Q: How can an antibody grip a site where hydrophobic side chains lie among acidic and basic ones, so that covering the former risks burying the latter without partners? The target is a 50S ribosomal protein L7ae-like protein from Clostridia.

Target sequence: MLDELKNGRKTVGIKQSLKAVEAGTARLLFIAKDADEKVVGNLKVLAQNSSIEIVYVDTMKQLGKACGIEVGASAACLLK

Starting antibody Fv: VH: EVQLVQSGAEVKKPGSSVKVSCKASGGSSNLNLYSWVRQAPGQGLEWMGAILLIFDLTNYAQKFQGRVTITADESTSTAYMELSSLRSEDTAVYYCARRDLLRPSPDYWGQGTLVTVSS VL: NFMLTQPHSVSESPGKTVTISCTRSSGSIRRNYVQWYQQRPGSAPTTVIYENNKRPSGVPDRFSGSIDSSSNSASLTISGLKTEDEADYYCQSFAGNVMKAVFGGGTKLTVL

The predicted pose of the binder on its target:
């Protein structure tokens, strides 16, 4: 089912995902390719300097749906 | 436990295509990454590409871009790798591997499929 | 993109300890998790280490993995070597995306 990411320990959205990366609690980071670079740019840079695996998802709509929300998501994390 | 069973060995002529299957038993998540890796005789492991079905997301090594197509069928828990325009240097054992991305887990590997390309 | 460099071969006596290195050519080794695979002749690879230092169920604790930032490398250490440990060993990491794997060239371990 498409609910697998929905049921995991996670953050959704750029603010919460950035906090998780900064805190060292993020394990897997999802970033939408169609997100505005101004929105996700700092998160990408921070993640590149961390031991975090990344998945680039084609659209914010796909990521939002996988996270169980009715709007698009620019980023999400699975937590440690 | 996750077990991956691949289709049997194949002998192909140059210029043809091959499609290798990889059926998974076990596992409970659609957040599985299927990867394809080949190994030519006497050589190391060479990554070809991967699929993450939940996002309809594929990625291919540049060397195989345009010749490889990786697909999956969720209803049968089967991944496929098709390699076209075969050459003699494509003779190799082709492996699939599967990893659950939802939680920390190892890759599990299929038994391998020998593809021999000869005229 | 980067390369992972392993020694071509290593050898050691039964009961001893061996370390196989995996050096990353650009970017920090800490950026992406490292896996280690064992491959016996004629067999498929199997995972002996994942996420730098974790062992799958059934892998003995004499197998361990580590990361060293100063040498920009990962290491697989096998203590108490047994003859059944004779195999090829591959390190593997990711190039900025879990959908893009990079493999080391492999190391043949001989147990004399």
């Amino acid at each position: 089912m498409l609910d697998e990411l929905k049921n995991g320990r996670k953050t959704v959205g750029i603010k919460q995902s950035l906090k998780a990366v900064e805190a060292g609690t993020a394990r897997l980071l999802f970033i939408a390719k169609d997100a505005d670079e101004k929105v996700v740019g700092n998160l990408k840079v921070l993640a590149q300097n961390s031991s975090i695996e990344i998945v680039y998802v084609d659209t914010m709509k796909q990521l939002g749906k996988a996270c169980g929300i009715e709007v698009g998501a620019s980023a999400a994390c699975l937590l440690k | 436990e996750v077990q991956l069973v691949q289709s049997g060995a194949e002998v192909k002529k140059p210029g043809s295509s091959v499609k290798v299957s990889c059926k998974a038993s076990g596992g409970s998540s659609n957040l599985n990454l299927y990867s394809w890796v080949r190994q030519a005789p006497g050589q190391g492991l060479e990554w070809m590409g991967a699929i993450l079905l939940i996002f309809d997301l594929t990625n291919y090594a540049q060397k195989f871009q345009g010749r490889v197509t990786i697909t999956a069928d969720e209803s049968t828990s089967t991944a496929y790798m098709e390699l076209s325009s075969l050459r003699s240097e494509d003779t190799a054992v082709y492996y699939c591997a599967r990893r659950d991305l939802l939680r920390p887990s190892p890759d599990y590997w299929g038994q391998g499929t020998l593809v021999t390309v000869s005229s | 993109n980067f390369m992972l460099t392993q020694p071509h071969s290593v050898s050691e006596s039964p009961g001893k300890t061996v370390t196989i290195s995996c050096t990353r050519s650009s970017g920090s080794i800490r950026r992406n998790y490292v896996q280690w695979y064992q491959q016996r002749p004629g067999s498929a690879p199997t995972t002996v280490i994942y996420e730098n230092n974790k062992r799958p169920s059934g892998v003995p604790d004499r197998f361990s993995g580590s990361i060293d930032s100063s040498s920009n490398s990962a290491s697989l250490t096998i203590s108490g070597l047994k003859t059944e440990d004779e195999a090829d060993y591959y390190c593997q990491s990711f190039a900025g995306n879990v959908m893009k794997a990079v493999f080391g060239g492999g190391t043949k371990l001989t147990v004399l």

A: It takes a match of both shape and polarity. Every structure here, like every gain, loss or lack of change, is a computed estimate rather than a measurement. HC and LC mark the antibody's heavy and light chains, and numbering is sequential along each chain.

Q: What does HC S29I/R103Q do? The serine only grazes target E4, and the arginine target R27.

A: The pair is predicted to be tolerated, and the parent sequence stays. HC I29 meets target M1 and HC Q103 makes a backbone hydrogen bond with target R27, perhaps offset by a lost bond between LC R31 and target Q48.

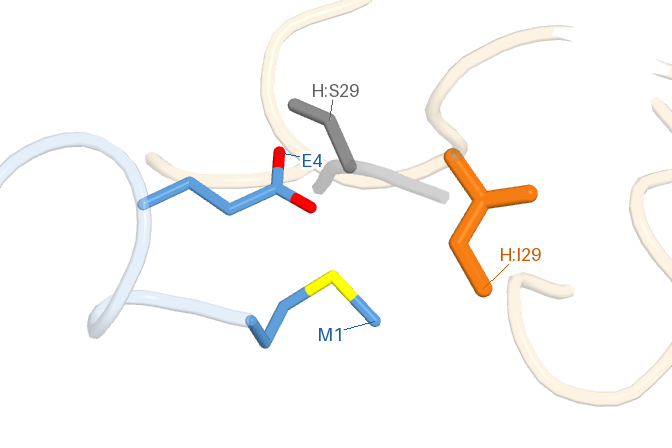
HC S29I beside target M1 and E4, with the old side chain gray, the new one orange and target residues blue. These views use one predicted model apiece and draw its polar contacts as dashes; some don't hold up in repeat predictions, and the text doesn't count them.

Q: And HC L101V? That leucine rests on target L28 and has a backbone hydrogen bond with R27.

A: The calculation strongly disfavors it and finds no reliable binding arrangement. The shorter, beta-branched valine may fail to reach target L28 or may distort the loop.

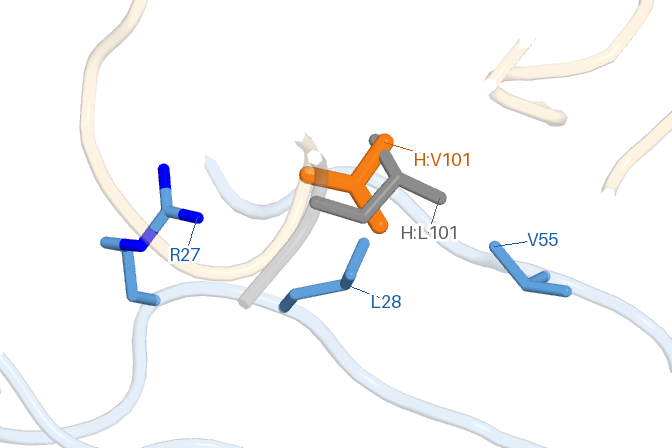
HC L101V with target R27, L28 and V55.

Q: LC V98 pairs its backbone with that of target I54. What about LC V98L?

A: This mutation is predicted to be advantageous and enters the parent sequence. Leucine keeps the backbone bond and lies against target E53 and V55, so its reach may help. HC R103 also gains a salt bridge to target E4.

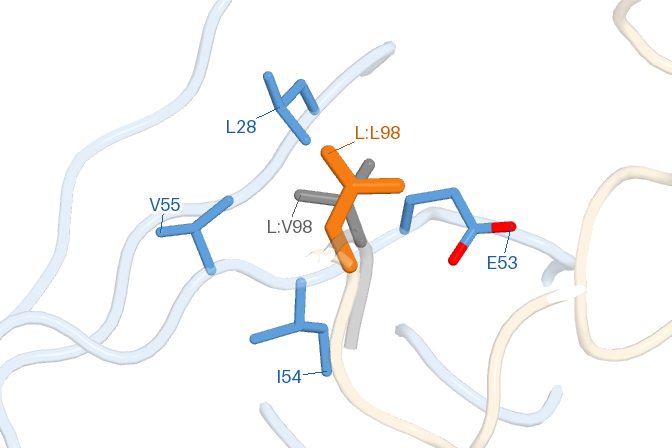
LC V98L with target L28, E53, I54 and V55.

Q: How about HC L102A with LC R31F? The leucine touches target E4 and L78, with a backbone bond to R27; the arginine skims target Q48, S51 and E53.

A: This candidate is strongly favored, and both mutations carry forward. Alanine gives up only target L78, phenylalanine settles against target Q48 and N49, and HC S28 and N30 gain backbone bonds to target L2. Less crowding, better aromatic packing or both could be responsible.

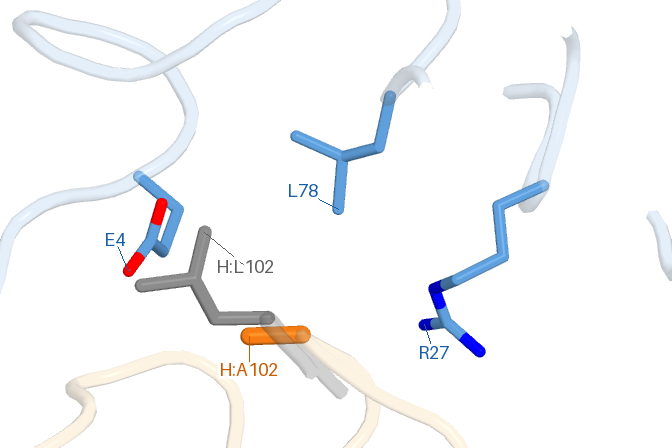
HC L102A with target E4, R27 and L78.

Q: What happens with LC L98V, given leucine's contacts with target E53, I54 and V55?

A: The calculation favors the reversal, so valine returns to the parent sequence. It keeps target E53 and the I54 bond, while HC F55 gains contact with target Q62 and several hydrogen bonds disappear elsewhere. The preference apparently depends on the surrounding mutations; the contacts do not clearly explain it.

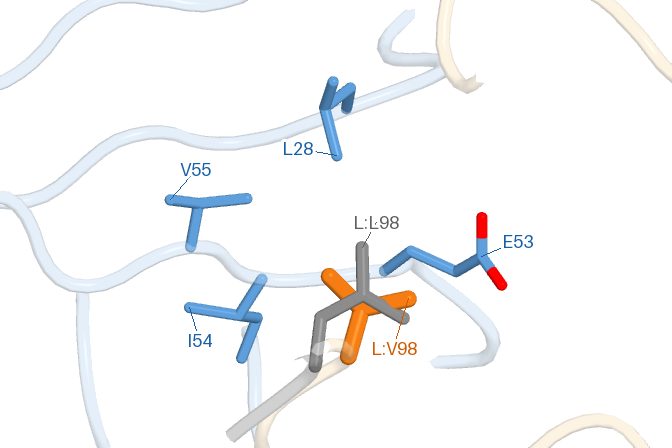
LC L98V with target L28, E53, I54 and V55.

Q: HC S28 bonds to the backbone of target L2, and HC R103 pairs with target E4. What of HC S28W/R103I?

A: It is predicted to be damaging. Tryptophan keeps the backbone bond and touches target M1, but isoleucine cannot form the salt bridge, a plausible cost.

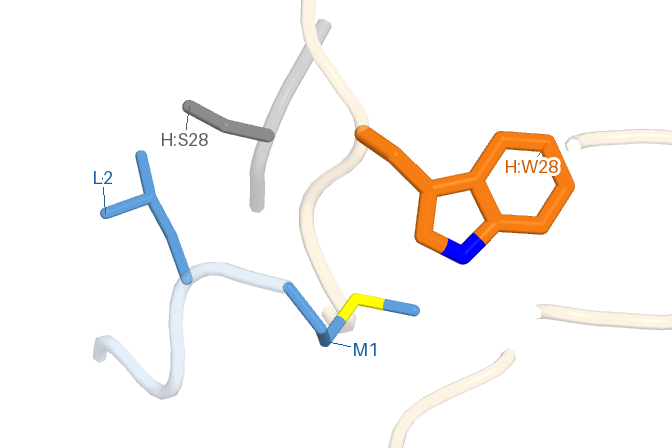
HC S28W with target M1 and L2.

Q: And HC N30S/P104D? The asparagine touches target M1 and hydrogen-bonds to L2 and D3; the proline leans on target R27.

A: The pair is strongly disfavored. Serine keeps target M1 and L2 but loses D3, aspartate hardly reaches target R27, and the HC R103 salt bridge disappears. Replacing proline may loosen the loop, though this candidate cannot separate the two mutations.

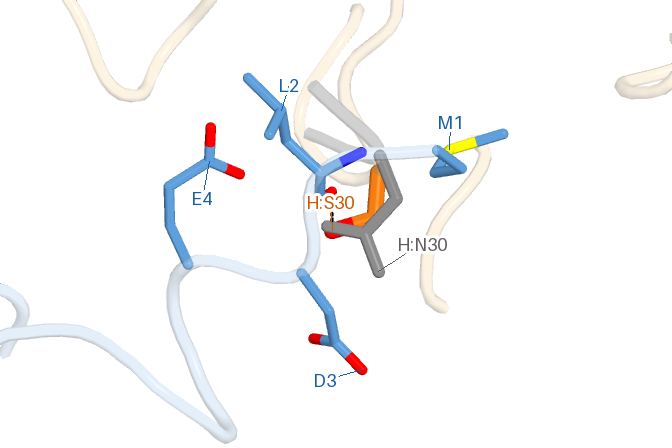
HC N30S with target M1, L2, D3 and E4.

Q: LC F94 only brushes target E53. How does LC F94Y fare?

A: It is predicted to be neutral and is not kept. Tyrosine is just as peripheral, and its hydroxyl seems to find no target partner.

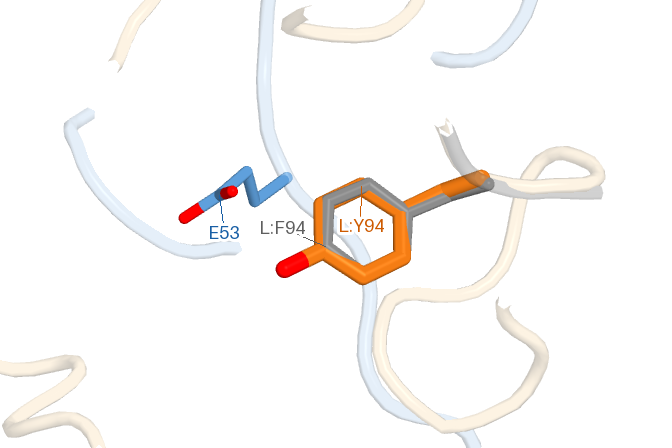
LC F94Y with target E53.

Q: What about HC L52G, where leucine sits against target V55?

A: This is predicted to be severely damaging, with no dependable model of the complex. Glycine removes a hydrophobic side chain and frees the backbone, and either could unsettle CDR-H2.

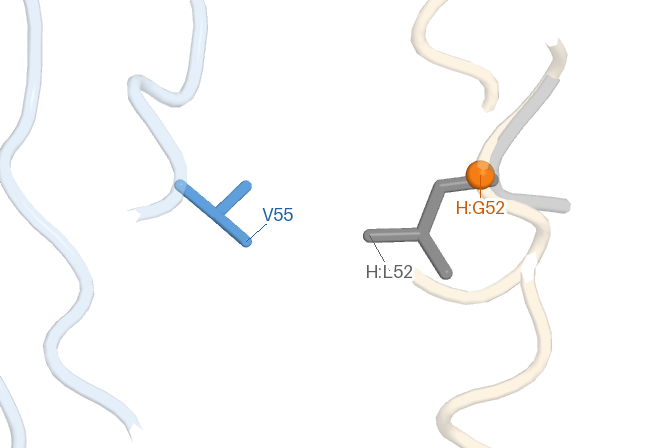
HC L52G overlaid on the parent's pose, with target V55.

Q: What does HC F55L with LC V98P do? The phenylalanine contacts target L5, F30, V57, Q62, L63 and A66; the valine touches target E53 and bonds to I54.

A: The calculation disfavors it. Leucine retains packing only with target L5 and F30, plus a backbone bond to Q62. Proline touches target V55 but lacks an amide hydrogen, and the bond to target I54 is gone. Both losses probably matter.

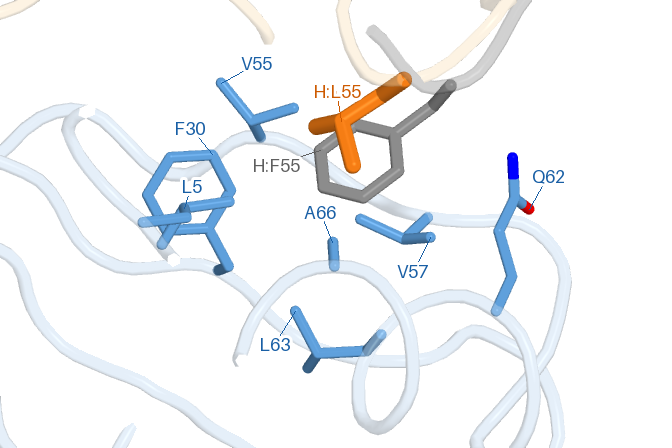
HC F55L with target L5, F30, V55, V57, Q62, L63 and A66.

Q: And HC A102Y with LC F31L? The alanine touches target E4, the phenylalanine target N49 and S50.

A: Together they are predicted to be damaging. Leucine keeps those contacts, and tyrosine adds target G8, L78 and a backbone bond to R27. However, salt bridges to target E4 and R27 are lost, suggesting that the added bulk displaces charged neighbors.

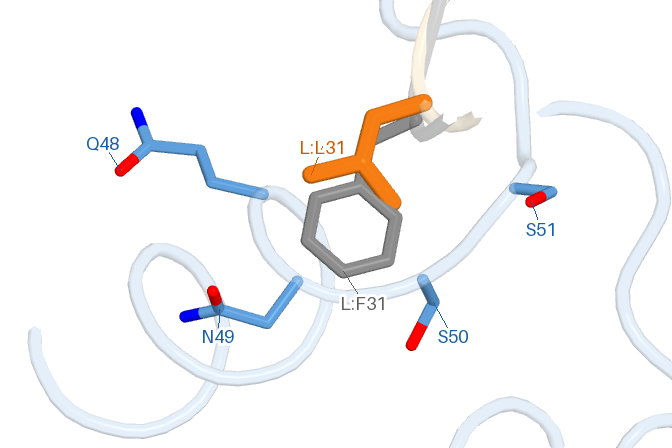
LC F31L with target Q48, N49, S50 and S51.

Q: HC L31 lies against target E4 and F30, and HC F55 covers the patch around target F30 and V57. What about HC L31N/F55L?

A: This candidate is heavily disfavored and has no trustworthy placement on the target. The earlier candidate with HC F55L still had one, so a polar residue at HC 31 may add to the harm.

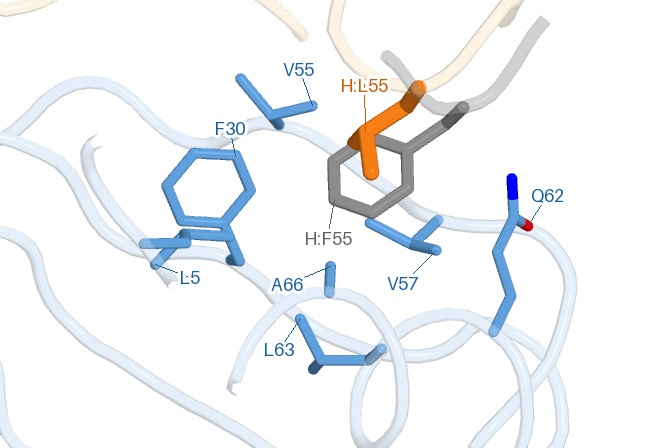
HC F55L with target L5, F30, V55, V57, Q62, L63 and A66.

Q: How does HC D100N with LC R30G fare? The aspartate has no consistent target contact, and the arginine has a backbone bond with target S51.

A: It is predicted to be advantageous and becomes the parent sequence. Glycine preserves the bond, while HC N100, S29 and N30 gain hydrogen bonds to target E4. Removing a negative charge near that glutamate may help, although neither mutation is assessed alone.

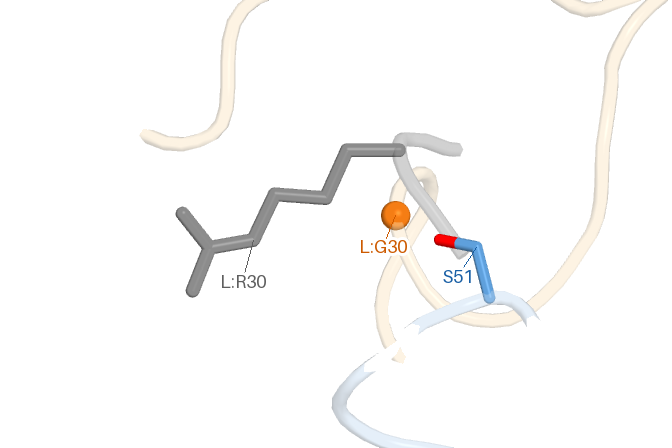
LC R30G with target S51.

Q: What about HC N30S by itself? The asparagine now contacts target M1 through E4.

A: It is predicted to be tolerated, and the parent sequence stands. Serine keeps hydrogen bonds to target L2 and D3, which apparently suffice. That points to HC P104D as the earlier problem, albeit in a different background.

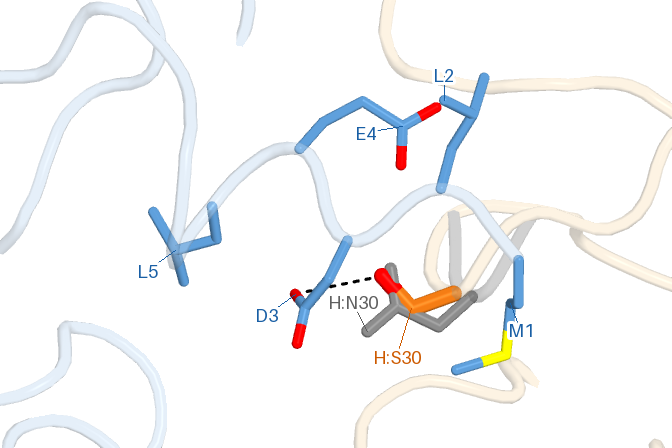
HC N30S with target M1, L2, D3, E4 and L5.

Q: And HC N30S with LC F94Y, changing that same asparagine and the ring near target E53?

A: The calculation is again indifferent, so neither is kept. Serine holds the same bonds and tyrosine stays marginal, with no sign of cooperation.

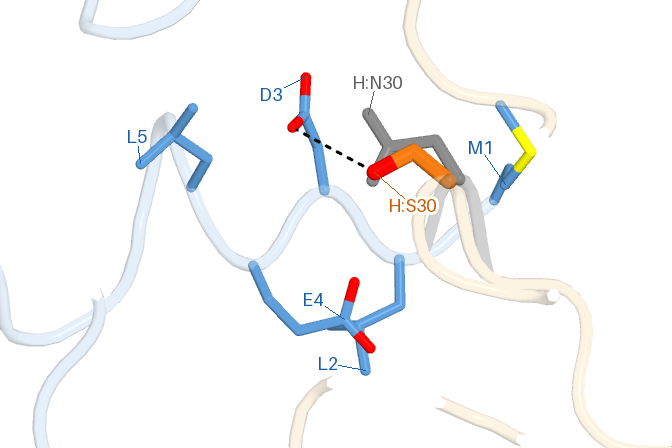
HC N30S beside target residues M1 through L5.

Q: HC A102 touches target E4, and HC P104 target R27. What does HC A102F/P104N do?

A: It is disfavored. Phenylalanine adds target R27 and L78, but asparagine scarcely meets R27, and HC S29, N30 and N100 lose contacts with target E4. Extra bulk or the missing proline may shift the loop.

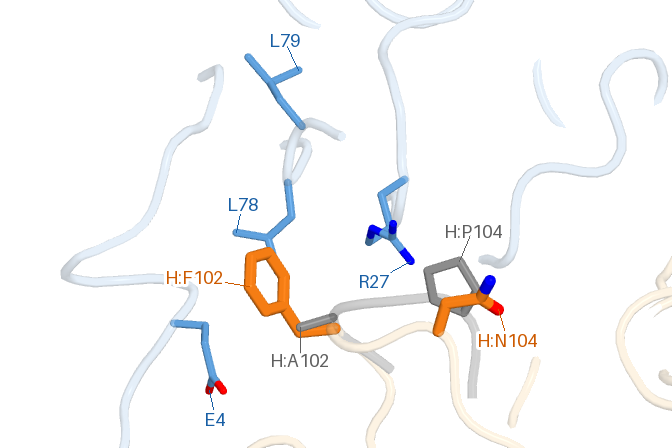
HC A102F/P104N with target E4, R27, L78 and L79.

Q: What of HC A102Q/R103W? Both old residues engage target E4, the arginine through a salt bridge.

A: The pair is predicted to be damaging. Glutamine hydrogen-bonds to target E4, and both new residues make backbone bonds with target R27. That probably fails to repay the lost salt bridge and HC S29's lost contacts with target E4.

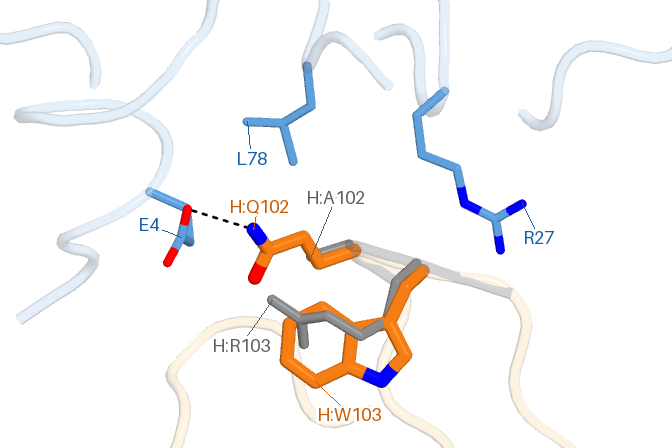
HC A102Q/R103W with target E4, R27 and L78.

Q: Which candidate comes out best overall?

A: The one carrying HC D100N/L102A and LC R30G/R31F. The calculation strongly favors it over the start and models its interface with confidence.

Its sequence: VH: EVQLVQSGAEVKKPGSSVKVSCKASGGSSNLNLYSWVRQAPGQGLEWMGAILLIFDLTNYAQKFQGRVTITADESTSTAYMELSSLRSEDTAVYYCARRNLARPSPDYWGQGTLVTVSS VL: NFMLTQPHSVSESPGKTVTISCTRSSGSIGFNYVQWYQQRPGSAPTTVIYENNKRPSGVPDRFSGSIDSSSNSASLTISGLKTEDEADYYCQSFAGNVMKAVFGGGTKLTVL

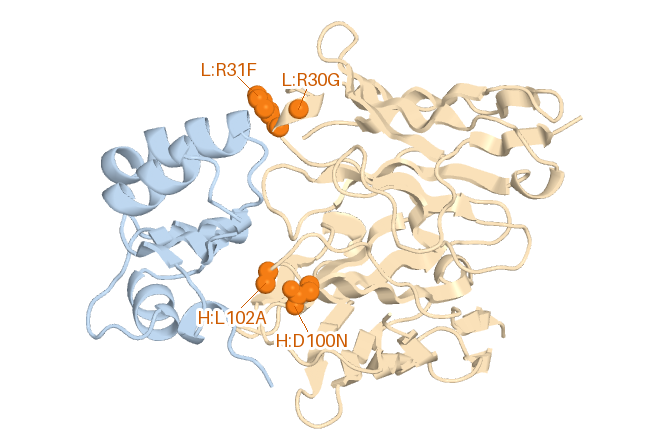
The whole final complex, with the target pale blue, the antibody pale orange and side chains that differ from the start as orange spheres.

Q: So what does this target want from a binder?

A: The predictions favor a hydrophobic center: leucines at HC 31, 52 and 101 and phenylalanine at HC 55, covering target L28, F30, V55 and V57. Around it they favor polar partners for target E4, including arginine at HC 103 and neutral asparagine at HC 100, with proline at HC 104 against target R27. LC F31 supplies a ring near target Q48, while backbone bonds tie CDR-H1 to target L2 and LC 98 to target I54. Conservative changes at HC 30 and LC 94 are tolerated.

The clearest thing to avoid is shortening HC L52 or L101. Paired mutations also argue, less directly, against shrinking HC F55, making HC 31 polar, replacing HC R103 or P104, or putting proline at LC 98. HC 102 appears best kept small, since larger residues there touch more of the target yet occur in less favored candidates.